# Reshaping a Helical Minibinder on an Hpt Domain

A proline set within a helix makes an unusual landmark, and on this protein it marks one edge of the binding site. Proline offers a rigid, nonpolar surface. Around it lie a tyrosine, several leucines and methionines, and a rim of charged residues, so a binder must satisfy greasy and charged neighbors at once.

The target is an Hpt domain-containing protein from Ignavibacteria. Hpt domains typically relay phosphoryl groups through a conserved histidine. The structures and outcomes here are all computed, not measured, so experiments could tell a different story.

Target sequence: MRNNLNSAEFKYIRLDYLDELTGGDEEIMEEMLKLFLENTPVSLKNLGELCTQKNYEELKKAAHKFKPTLSYVGILELEGVVPEIEKLAGEADPEGKIPELLKELAFYCEKGVQEISSYFNKKQE

Starting binder, 67 residues: SRRERNRQIARAVMDVVKKYGLFEELLELAQQLIRARTPAEIAAVVQEAQRLGEDVLEALQELLRQQ

Computed backbone of the complex, before any changes:
């Protein structure tokens, strides 16, 4: 593949689904990766705030809204994490498990953000 | 081809996102459109957009007009 994405050294990010969604168009793939960079820190902060507030109705909605974005960056370590947060929020987190899941979500999302940011920084060189 | 169809949908989604700012909603609907095989499945996507809100439906209609 001639595009710079194929030469990227991603440890957590998997581009298979993004490639499928975009028909392999590098420009569109990069636009979607930039949106992940822009939206993910805001989404993580919002989920954390809603969890702290025990606002489970809004937490469930926010988790549901984040799923499609997370799905196209293909971080395998996060499979099931957001759906579980969504499910537990619907039950008002009776065992208090959501904070731990949010820490796991943030950890891997930040790894993905770092990898994508590094890709764009190297491309500008 | 299916790859060209996907590219066209993705391009249209990103153009509409720039205009309306409904990225997460439109991304979900675009994924459903990519999987849709029948007119009934496409109608279900439109119904879902209506359920999500008037602004989501308007954005989806704009996306469909670009097709």
């Amino acid at each position: 593949m001639r595009n710079n994405l194929n030469s990227a050294e991603f440890k957590y990010i998997r581009l298979d689904y993004l490639d499928e969604l975009t028909g392999g168009d590098e420009e569109i793939m990069e636009e979607m990766l930039k949106l992940f960079l822009e939206n993910t820190p805001v989404s993580l902060k919002n989920l954390g705030e809603l969890c702290t507030q025990k606002n489970y109705e809004e937490l469930k909605k926010a988790a549901h809204k984040f799923k499609p974005t997370l799905s196209y960056v293909g971080i395998l370590e996060l499979e099931g994490v957001v759906p579980e947060i969504e499910k537990l929020a619907g039950e008002a987190d009776p065992e208090g498990k959501i904070p731990e899941l949010l820490k796991e979500l943030a950890f891997y999302c930040e790894k993905g953000v770092q990898e994508i940011s590094s890709y764009f920084n190297k491309k500008q060189e | 081809s299916r790859r060209e169809r996907n590219r066209q949908i993705a391009r249209a989604v990103m153009d509409v996102v720039k205009k309306y700012g409904l990225f997460e909603e439109l991304l979900e609907l675009a994924q459903q459109l990519i999987r849709a095989r029948t007119p009934a499945e496409i109608a279900a996507v439109v119904q879902e957009a209506q359920r999500l809100g008037e602004d989501v439906l308007e954005a989806l209609q704009e996306l469909l007009r670009q097709q």

The landmark is the target's Pro68, with Tyr72 one turn along. Two binder helices do the touching. Helix 1 runs past the target's Asp19, Gly23, Ile28 and Glu31, while helix 2 covers Leu35, Lys65, Pro68 and Tyr72. Each mutant below is compared with the working design, meaning the best one so far.

## Arg3→Gln and Met14→Gln

Both substitutions fall in helix 1. Arg3 forms a salt bridge with the target's Asp19 and hydrogen-bonds to the backbone of Gly23. Met14 packs against Glu31, Met32 and Leu35.

For this double mutant, we'd expect binding to be much weaker than the working design's, which stays unchanged. The model finds no trustworthy pose, so there are no new contacts to read. A plausible reason is that glutamine has no charge to offer Asp19 and is a polar substitute for methionine beside Met32 and Leu35. The two effects can't be separated.

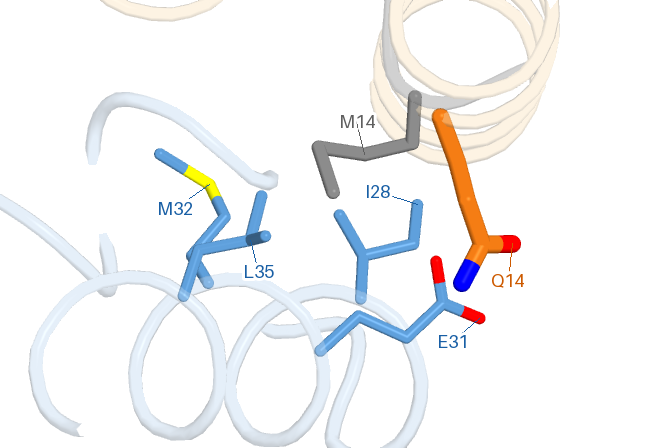
Met14→Gln laid onto the earlier design's pose, with the old side chain gray, the new one orange, and the target's Ile28, Glu31, Met32 and Leu35 blue. In every panel, a dashed line is a polar contact in that particular model; the text goes by what most predictions agree on, which may be fewer bonds.

## Phe23→Met, Leu27→Trp and Gln31→Glu

These three line helix 2. Phe23 packs on the target's Leu35 and Tyr72, Leu27 on Pro68 and Tyr72, and Gln31 hydrogen-bonds to Ser71.

Owing to the three changes together, the predicted complex weakens greatly, and the working design stands. Again the mutant has no reliable pose. Without contacts to compare, the cause stays open, and no single substitution can be blamed.

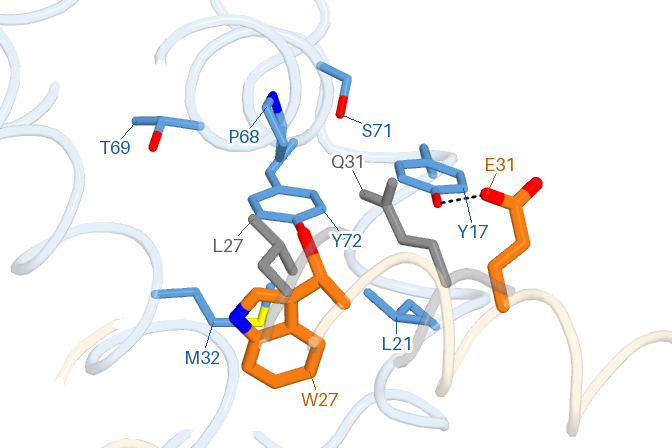
Leu27→Trp and Gln31→Glu near the target's Tyr17, Leu21, Met32, Pro68, Thr69, Ser71 and Tyr72.

## Ile34→Val and Arg35→Ala

Farther along helix 2, Ile34 only grazes the target's Leu21, and Arg35 only grazes Tyr17.

The pair likely makes the binder a tighter one than the working design, by prediction, and both substitutions are carried forward. Val34 now packs on Leu21, while Ala35 has no steady contact. The added nonpolar contact at Leu21 may be what helps, though the two changes were never tested apart.

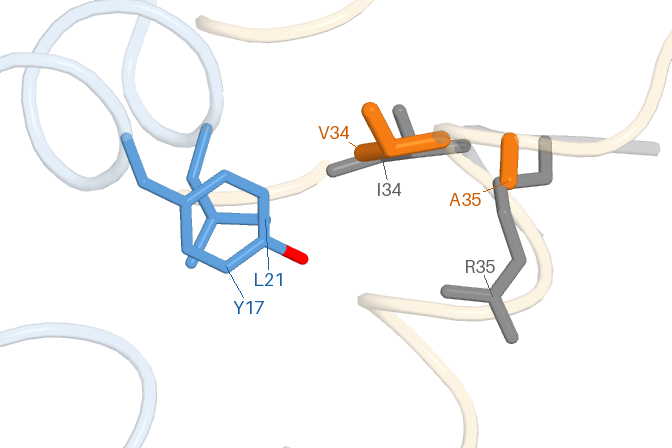
Ile34→Val and Arg35→Ala beside the target's Tyr17 and Leu21.

## Gln8→Arg and Glu28→Ser

Gln8, in helix 1, has no steady contact with the target. Glu28, in helix 2, hydrogen-bonds to the target's His64 and packs on Pro68.

As for this mutant against the working design, it is predicted to bind the target more tightly, and it becomes the new working design. Arg8 still touches nothing steadily. Ser28 keeps the packing on Pro68 but gives up the bond to His64. The contacts therefore don't explain the gain.

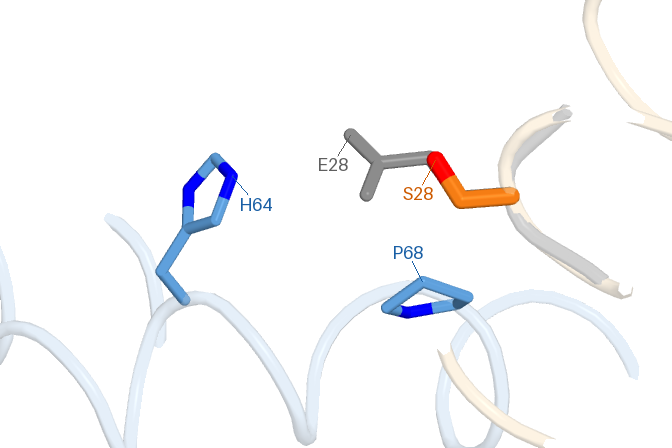
Glu28→Ser beside the target's His64 and Pro68.

## Gln47→Glu, Arg51→Ala and Leu52→Gln

All three residues sit in helix 3, and none has a steady contact with the target.

Computed against the working design, the outcome is flat for binding, so the substitutions are not kept. The new side chains make no steady contact either. That fits a part of the binder facing away from the interface.

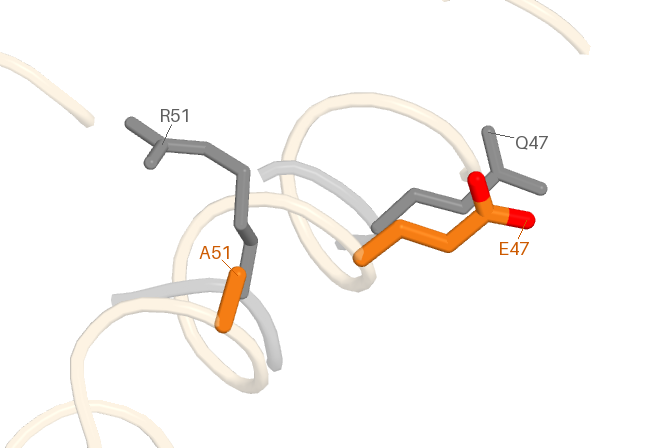
Gln47→Glu and Arg51→Ala in helix 3, with no target residue close enough to draw.

## Met14→Leu, Gln31→Val and Leu64→Val

Met14 still packs on the target's Glu31, Met32 and Leu35. Gln31 now packs on Tyr17, Leu21 and Pro68, with hydrogen bonds to Ser71 and the backbone of Pro68. Leu64, in helix 4, touches nothing steadily.

In our computational screen, this triple mutant is predicted to weaken binding, and the working design is retained. Leu14 swaps Leu35 for Ile28, and Val31 barely reaches Tyr17 and Leu21. Phe23, Glu24 and Leu27 each gain a contact, while Ala10 loses Ile28 and Ser28 loses Pro68. The lost contacts may outweigh the gains, but the mix assigns no blame.

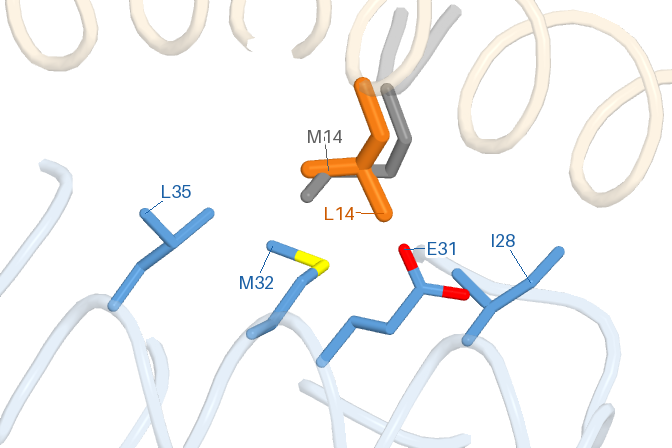
Met14→Leu beside the target's Ile28, Glu31, Met32 and Leu35.

## Met14→Glu and Ser28→Thr

Met14 is in the same packed setting as before, and Ser28 rests on the target's Pro68.

For this pair, we'd expect binding to be far weaker than the working design's, so neither change is adopted. No dependable pose emerges. A likely contributor is charge, since Glu14 would put a negative group near the target's own Glu31 and among nonpolar side chains.

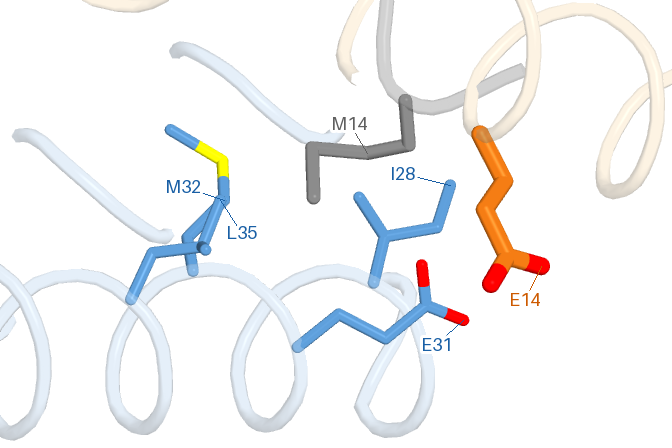
Met14→Glu laid onto the earlier design's pose, near the target's Ile28, Glu31, Met32 and Leu35.

## Arg11→Gln, Leu27→Phe and Val34→Thr

Arg11 packs on the target's Ile28 and forms a salt bridge with Glu31. Leu27 packs on Pro68 and Tyr72, and Val34 on Leu21.

Owing to these substitutions, the complex is predicted to weaken, and the working design carries on. Phe27 actually broadens its packing to include Leu21 and Met32. Gln11 keeps Ile28 but loses the salt bridge, which Lys18 picks up. Thr34 loses Leu21 altogether, perhaps because its hydroxyl makes it a more polar partner than valine.

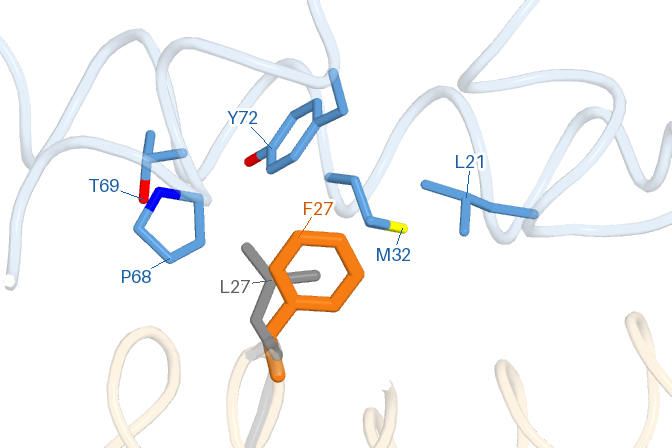
Leu27→Phe among the target's Leu21, Met32, Pro68, Thr69 and Tyr72.

## Arg3→Ser, Ala10→Phe and Ser28→Phe

Arg3 holds Asp19 and Gly23 on the target, Ala10 packs on Thr22 and Ile28, and Ser28 sits on Pro68.

The trio likely makes for a looser binder than the working design, by prediction, and it is set aside. Ser3 only brushes Gly23. Phe10 shifts to Leu21 and Met32, leaving Thr22 and Ile28, while Phe28 stays on Pro68. One plausible cost is the lost charge pairing with Asp19, which serine cannot supply.

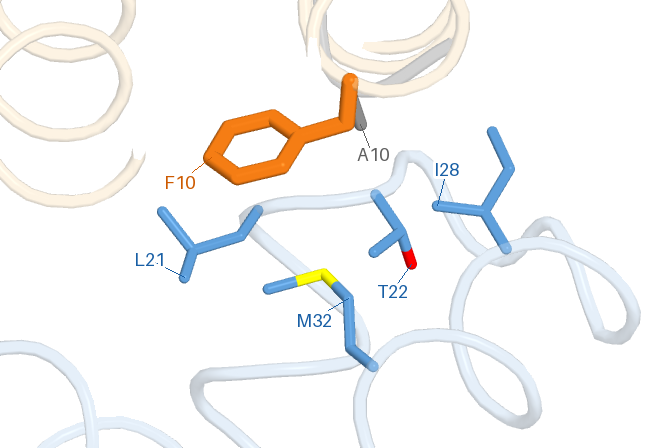
Ala10→Phe beside the target's Leu21, Thr22, Ile28 and Met32.

## Arg7→Glu, Ala10→Thr and Met14→Ala

This set runs along helix 1. Arg7 packs on the target's Asp25, Ala10 on Thr22 and Ile28, and Met14 on Glu31, Met32 and Leu35.

As for this mutant, it is predicted to bind the target much more loosely, and the working design holds its place. The pose is too uncertain to interpret. Glu7 would set a negative charge near Asp25, and Ala14 would offer far less nonpolar surface than methionine. Either could contribute.

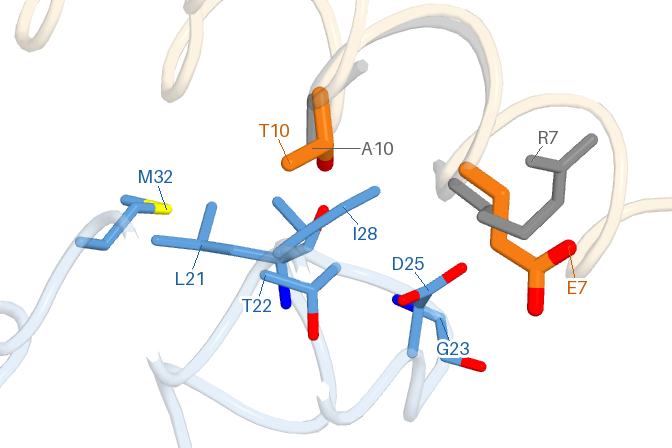
Arg7→Glu and Ala10→Thr laid onto the earlier design's pose, near the target's Leu21, Thr22, Gly23, Asp25, Ile28 and Met32.

## Leu27→Ala, Gln31→Glu and Val34→Leu

Leu27 covers the target's Pro68 and Tyr72. Gln31 touches Tyr17, Leu21, Pro68 and Ser71, and Val34 packs on Leu21.

Computed against the working design, the outcome is strongly negative for binding, and nothing is carried over. Ala27 remains on Tyr72, adding a hydrogen bond from its own backbone, but loses Pro68. Glu31 hydrogen-bonds to and packs on Tyr17 alone, and Leu34 barely meets Leu21. The smaller alanine probably leaves nonpolar surface uncovered.

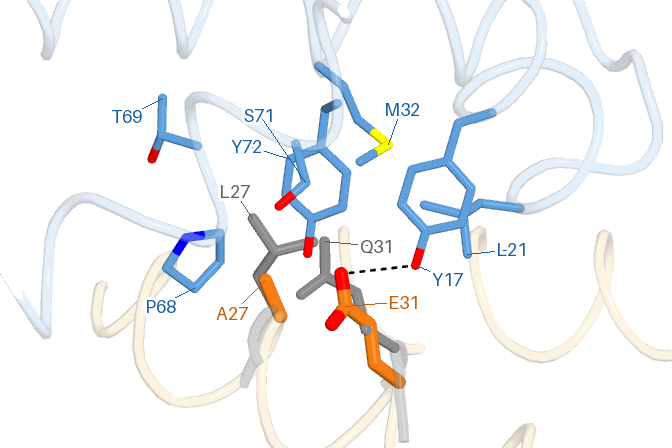
Leu27→Ala and Gln31→Glu near the target's Tyr17, Leu21, Met32, Pro68, Thr69, Ser71 and Tyr72.

## Ala10→Leu, Arg11→Ile and Leu27→Pro

Ala10 packs on the target's Thr22 and Ile28. Arg11 packs on Ile28 and pairs with Glu31, and Leu27 covers Pro68 and Tyr72.

In our computational screen, this mutant is predicted to weaken binding severely, so the working design remains. There is no credible pose to examine. Proline tends to disrupt helices, so Pro27 may disturb helix 2 itself. Ile11 also removes a positive charge facing Glu31.

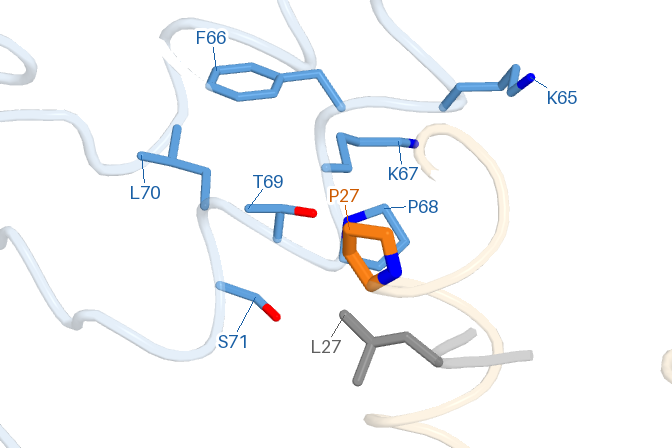
Leu27→Pro laid onto the earlier design's pose, near the target's Lys65, Phe66, Lys67, Pro68, Thr69, Leu70 and Ser71.

## Arg3→Glu, Phe23→Leu and Ser28→Ala

Arg3 pairs with the target's Asp19 and holds Gly23, Phe23 packs on Leu35 and Tyr72, and Ser28 on Pro68.

For this mutant, we'd expect binding to be much weaker than the working design's, which is kept. Glu3 barely touches Gly23, though Arg7 now packs there. Leu23 keeps Leu35 but loses Tyr72, and Ala28 stays on Pro68. Reversing the charge opposite Asp19 is a likely part of the problem.

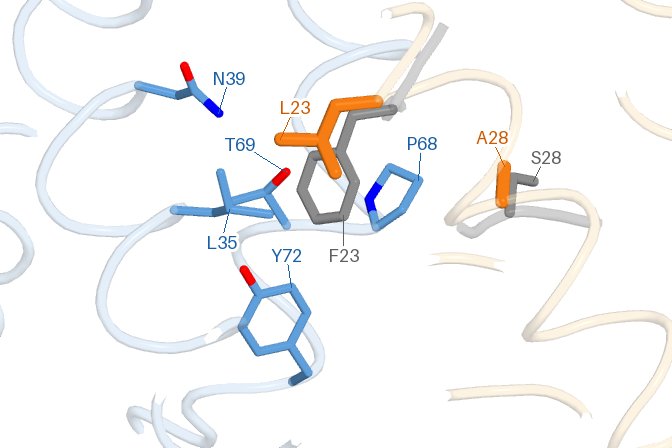
Phe23→Leu and Ser28→Ala beside the target's Leu35, Asn39, Pro68, Thr69 and Tyr72.

## Arg3→Glu, Glu24→Asp and Gln31→Asn

Arg3 and Gln31 have the contacts just described for them, and Glu24 packs on the target's Lys65.

Owing to this combination, the predicted complex weakens greatly, and the working design stays. Glu3 finds a salt bridge with the target's Arg2 but leaves Asp19 and Gly23. Asp24 keeps Lys65 and adds hydrogen bonds to Ser43 and Thr69. Phe23 gains Met32, Val34 loses Leu21, and Asn31 barely touches Tyr17 and Leu21. Asparagine's shorter side chain may be one reason for that last loss.

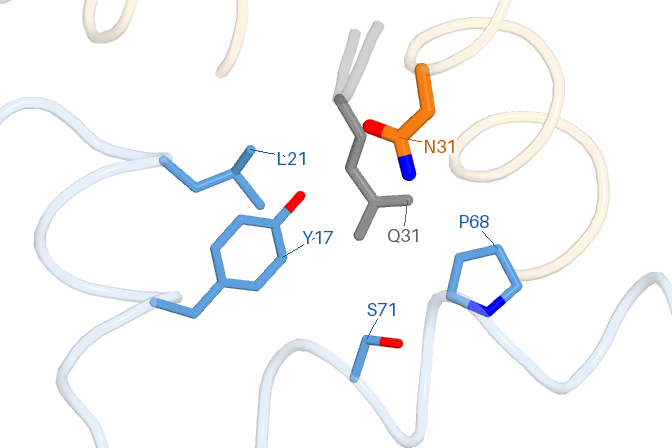
Gln31→Asn beside the target's Tyr17, Leu21, Pro68 and Ser71.

## Val16→Gln, Ala30→Phe and Glu54→Pro

None of these residues, in helices 1, 2 and 4 respectively, has a steady contact with the target.

The trio likely makes a tighter binder than the working design, by prediction, and all three changes are carried forward. Phe30 now packs on the target's Leu21 and Met32, while Gln16 and Pro54 still touch nothing. Phe23 gains Asn39, and Glu24 gains a hydrogen bond to Ser43 and a salt bridge with Lys65. The aromatic ring's new nonpolar contact is the likeliest source of the gain, though the other two changes came with it.

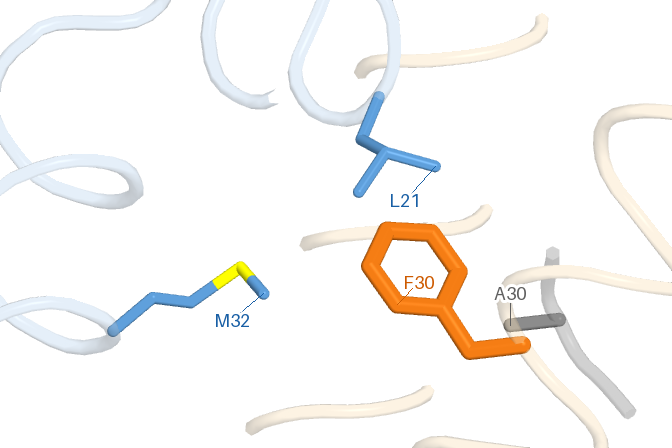
Ala30→Phe beside the target's Leu21 and Met32.

## Arg3→Lys, Asn6→Met and Phe23→Arg

Arg3 keeps its hold on the target's Asp19 and Gly23. Asn6 hydrogen-bonds to the backbone of Glu20, and Phe23 packs on Leu35, Asn39, Thr69 and Tyr72.

As for this mutant, it is predicted to bind more loosely than the working design, which is retained. Lys3 still packs on Gly23 but without the salt bridge, Met6 only skims its neighbors, and Arg23 touches nothing steadily. Val17 and Leu22 gain Leu35, and Val34 gains Glu20, but Glu24 loses Ser43 and its salt bridge with Lys65, and Phe30 loses Met32. A charged arginine is probably a poor stand-in for phenylalanine's nonpolar packing.

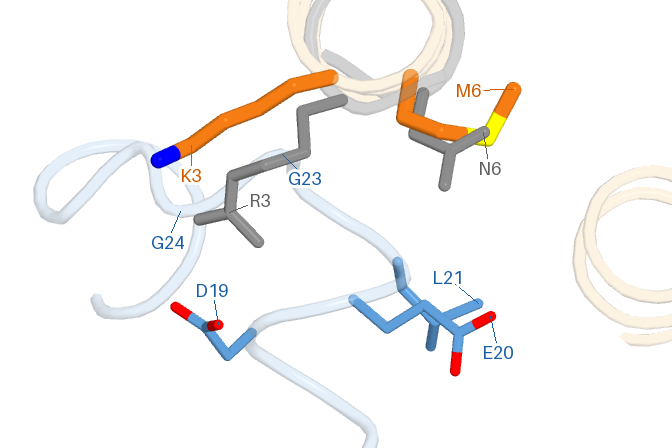
Asn6→Met and Arg3→Lys near the target's Asp19, Glu20, Leu21, Gly23 and Gly24.

## Leu27→Phe and Phe30→His

Leu27 packs on the target's Pro68, Thr69 and Tyr72, and Phe30 on Leu21 and Met32.

Computed against the working design, the outcome is flat for binding, so the pair is not adopted. Phe27 trades Pro68 for Met32 and Leu35. His30 keeps Leu21 and Met32, adds Tyr72, and hydrogen-bonds to Tyr72 and the backbone of Leu21. Gln31 also gains Tyr72, but Phe23 loses Leu35 and Tyr72, and Glu24 loses Ser43. Gains and losses may simply offset.

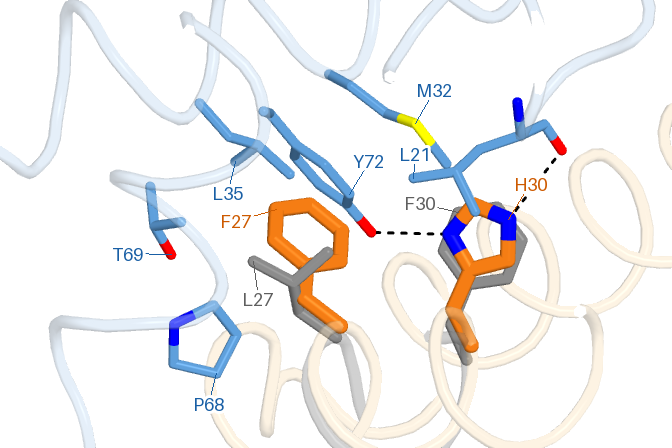
Leu27→Phe and Phe30→His among the target's Leu21, Met32, Leu35, Pro68, Thr69 and Tyr72.

## Phe23→Glu and Phe30→Trp

Phe23 packs on the target's Leu35, Asn39, Thr69 and Tyr72, while Phe30 covers Leu21 and Met32.

In our computational screen, this pair is predicted to weaken binding greatly, and the working design survives. Glu23 barely touches Asn39. Trp30 does well on paper, packing on Leu21, Thr22 and Met32 and hydrogen-bonding to the backbone of Leu21. Arg11 gains a salt bridge with Asp25, and Leu27 exchanges Pro68 for Met32, while Glu24 loses Ser43. Placing a charge where Phe23 made nonpolar contacts is the more likely fault.

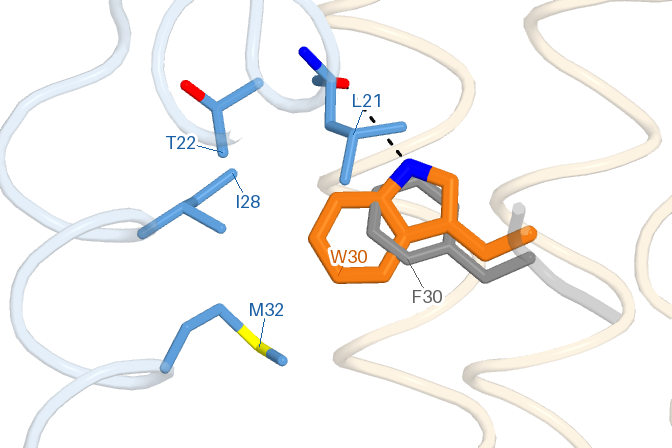
Phe30→Trp beside the target's Leu21, Thr22, Ile28 and Met32.

## Val13→Phe, Gln31→Val and Gln50→Glu

Val13, in helix 1, and Gln50, in helix 3, have no steady contact. Gln31 packs on the target's Tyr17, Leu21 and Pro68 and hydrogen-bonds to Ser71 and the backbone of Pro68.

For this mutant, we'd expect binding to be stronger than the working design's, and its changes are carried forward. Phe13 packs on Met32, Val17 gains Leu35, and Val31 keeps only Leu21. Glu50 touches nothing. Arg11 loses its salt bridge with Glu31, Glu24 loses its own with Lys65, and Met14 leaves Met32. The new aromatic contact at Met32 may compensate for these losses, but the result belongs to the set.

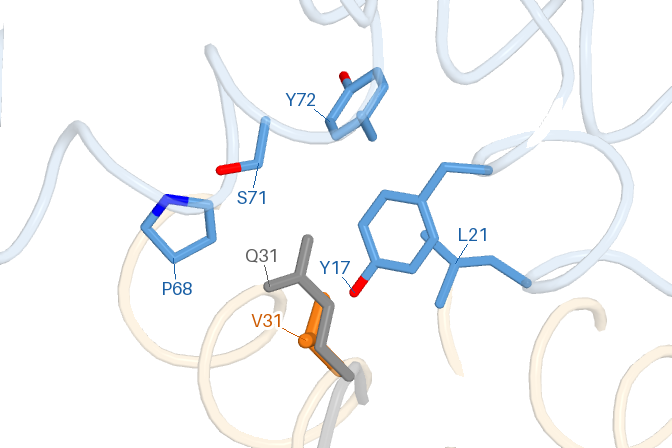
Gln31→Val near the target's Tyr17, Leu21, Pro68, Ser71 and Tyr72.

## The final design

That last mutant is the overall best, predicted to bind far better than the starting design, with a confidently modelled interface.

Final binder: SRRERNRRIARAFMDQVKKYGLFEELLSLFVQLVAARTPAEIAAVVQEAERLGPDVLEALQELLRQQ

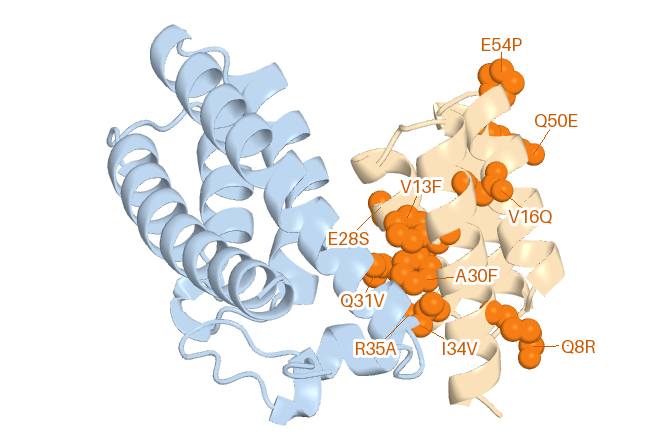
The whole final complex, with the target pale blue, the binder pale orange, and side chains that differ from the start shown as orange spheres.

## What this target wants from a binder

The predictions favor a nonpolar center with a charged rim. In helix 2, Phe23 reaches the target's Leu35 and Tyr72, and Leu27 covers Pro68 and Tyr72. Replacing Phe23 with methionine, leucine, arginine or glutamate always came with a predicted loss, though always alongside other changes. At position 27, alanine, proline and tryptophan appeared only in much weaker mutants. Phenylalanine was in one weaker mutant and one that held even.

Aromatic side chains look useful over Met32: Phe30 and Phe13 each arrived in an improved set. Histidine at position 30 belonged to an even result, while tryptophan's poor showing is clouded by Phe23→Glu. Position 34 favors valine against Leu21, with threonine and leucine both in losing sets. Position 31 is unsettled, since valine appeared in both a weaker and a stronger mutant.

In helix 1, Met14 suits its mixed nonpolar surroundings, and leucine, alanine, glutamine and glutamate all came with losses. Ala10 also looks best left small, as threonine, leucine and phenylalanine fared poorly in company. At the rim, Arg3 matches Asp19 and Gly23, and even lysine lost the salt bridge. Asn6 keeps a hydrogen bond to the backbone of Glu20, and Glu25 pairs with Lys65.

The predictions advise against negative charge near Asp19 or Asp25, charged side chains in the nonpolar center, and proline within helix 2. Helix 3, away from the interface, appears more forgiving. Because nearly every substitution traveled with others, these are leanings to test one at a time.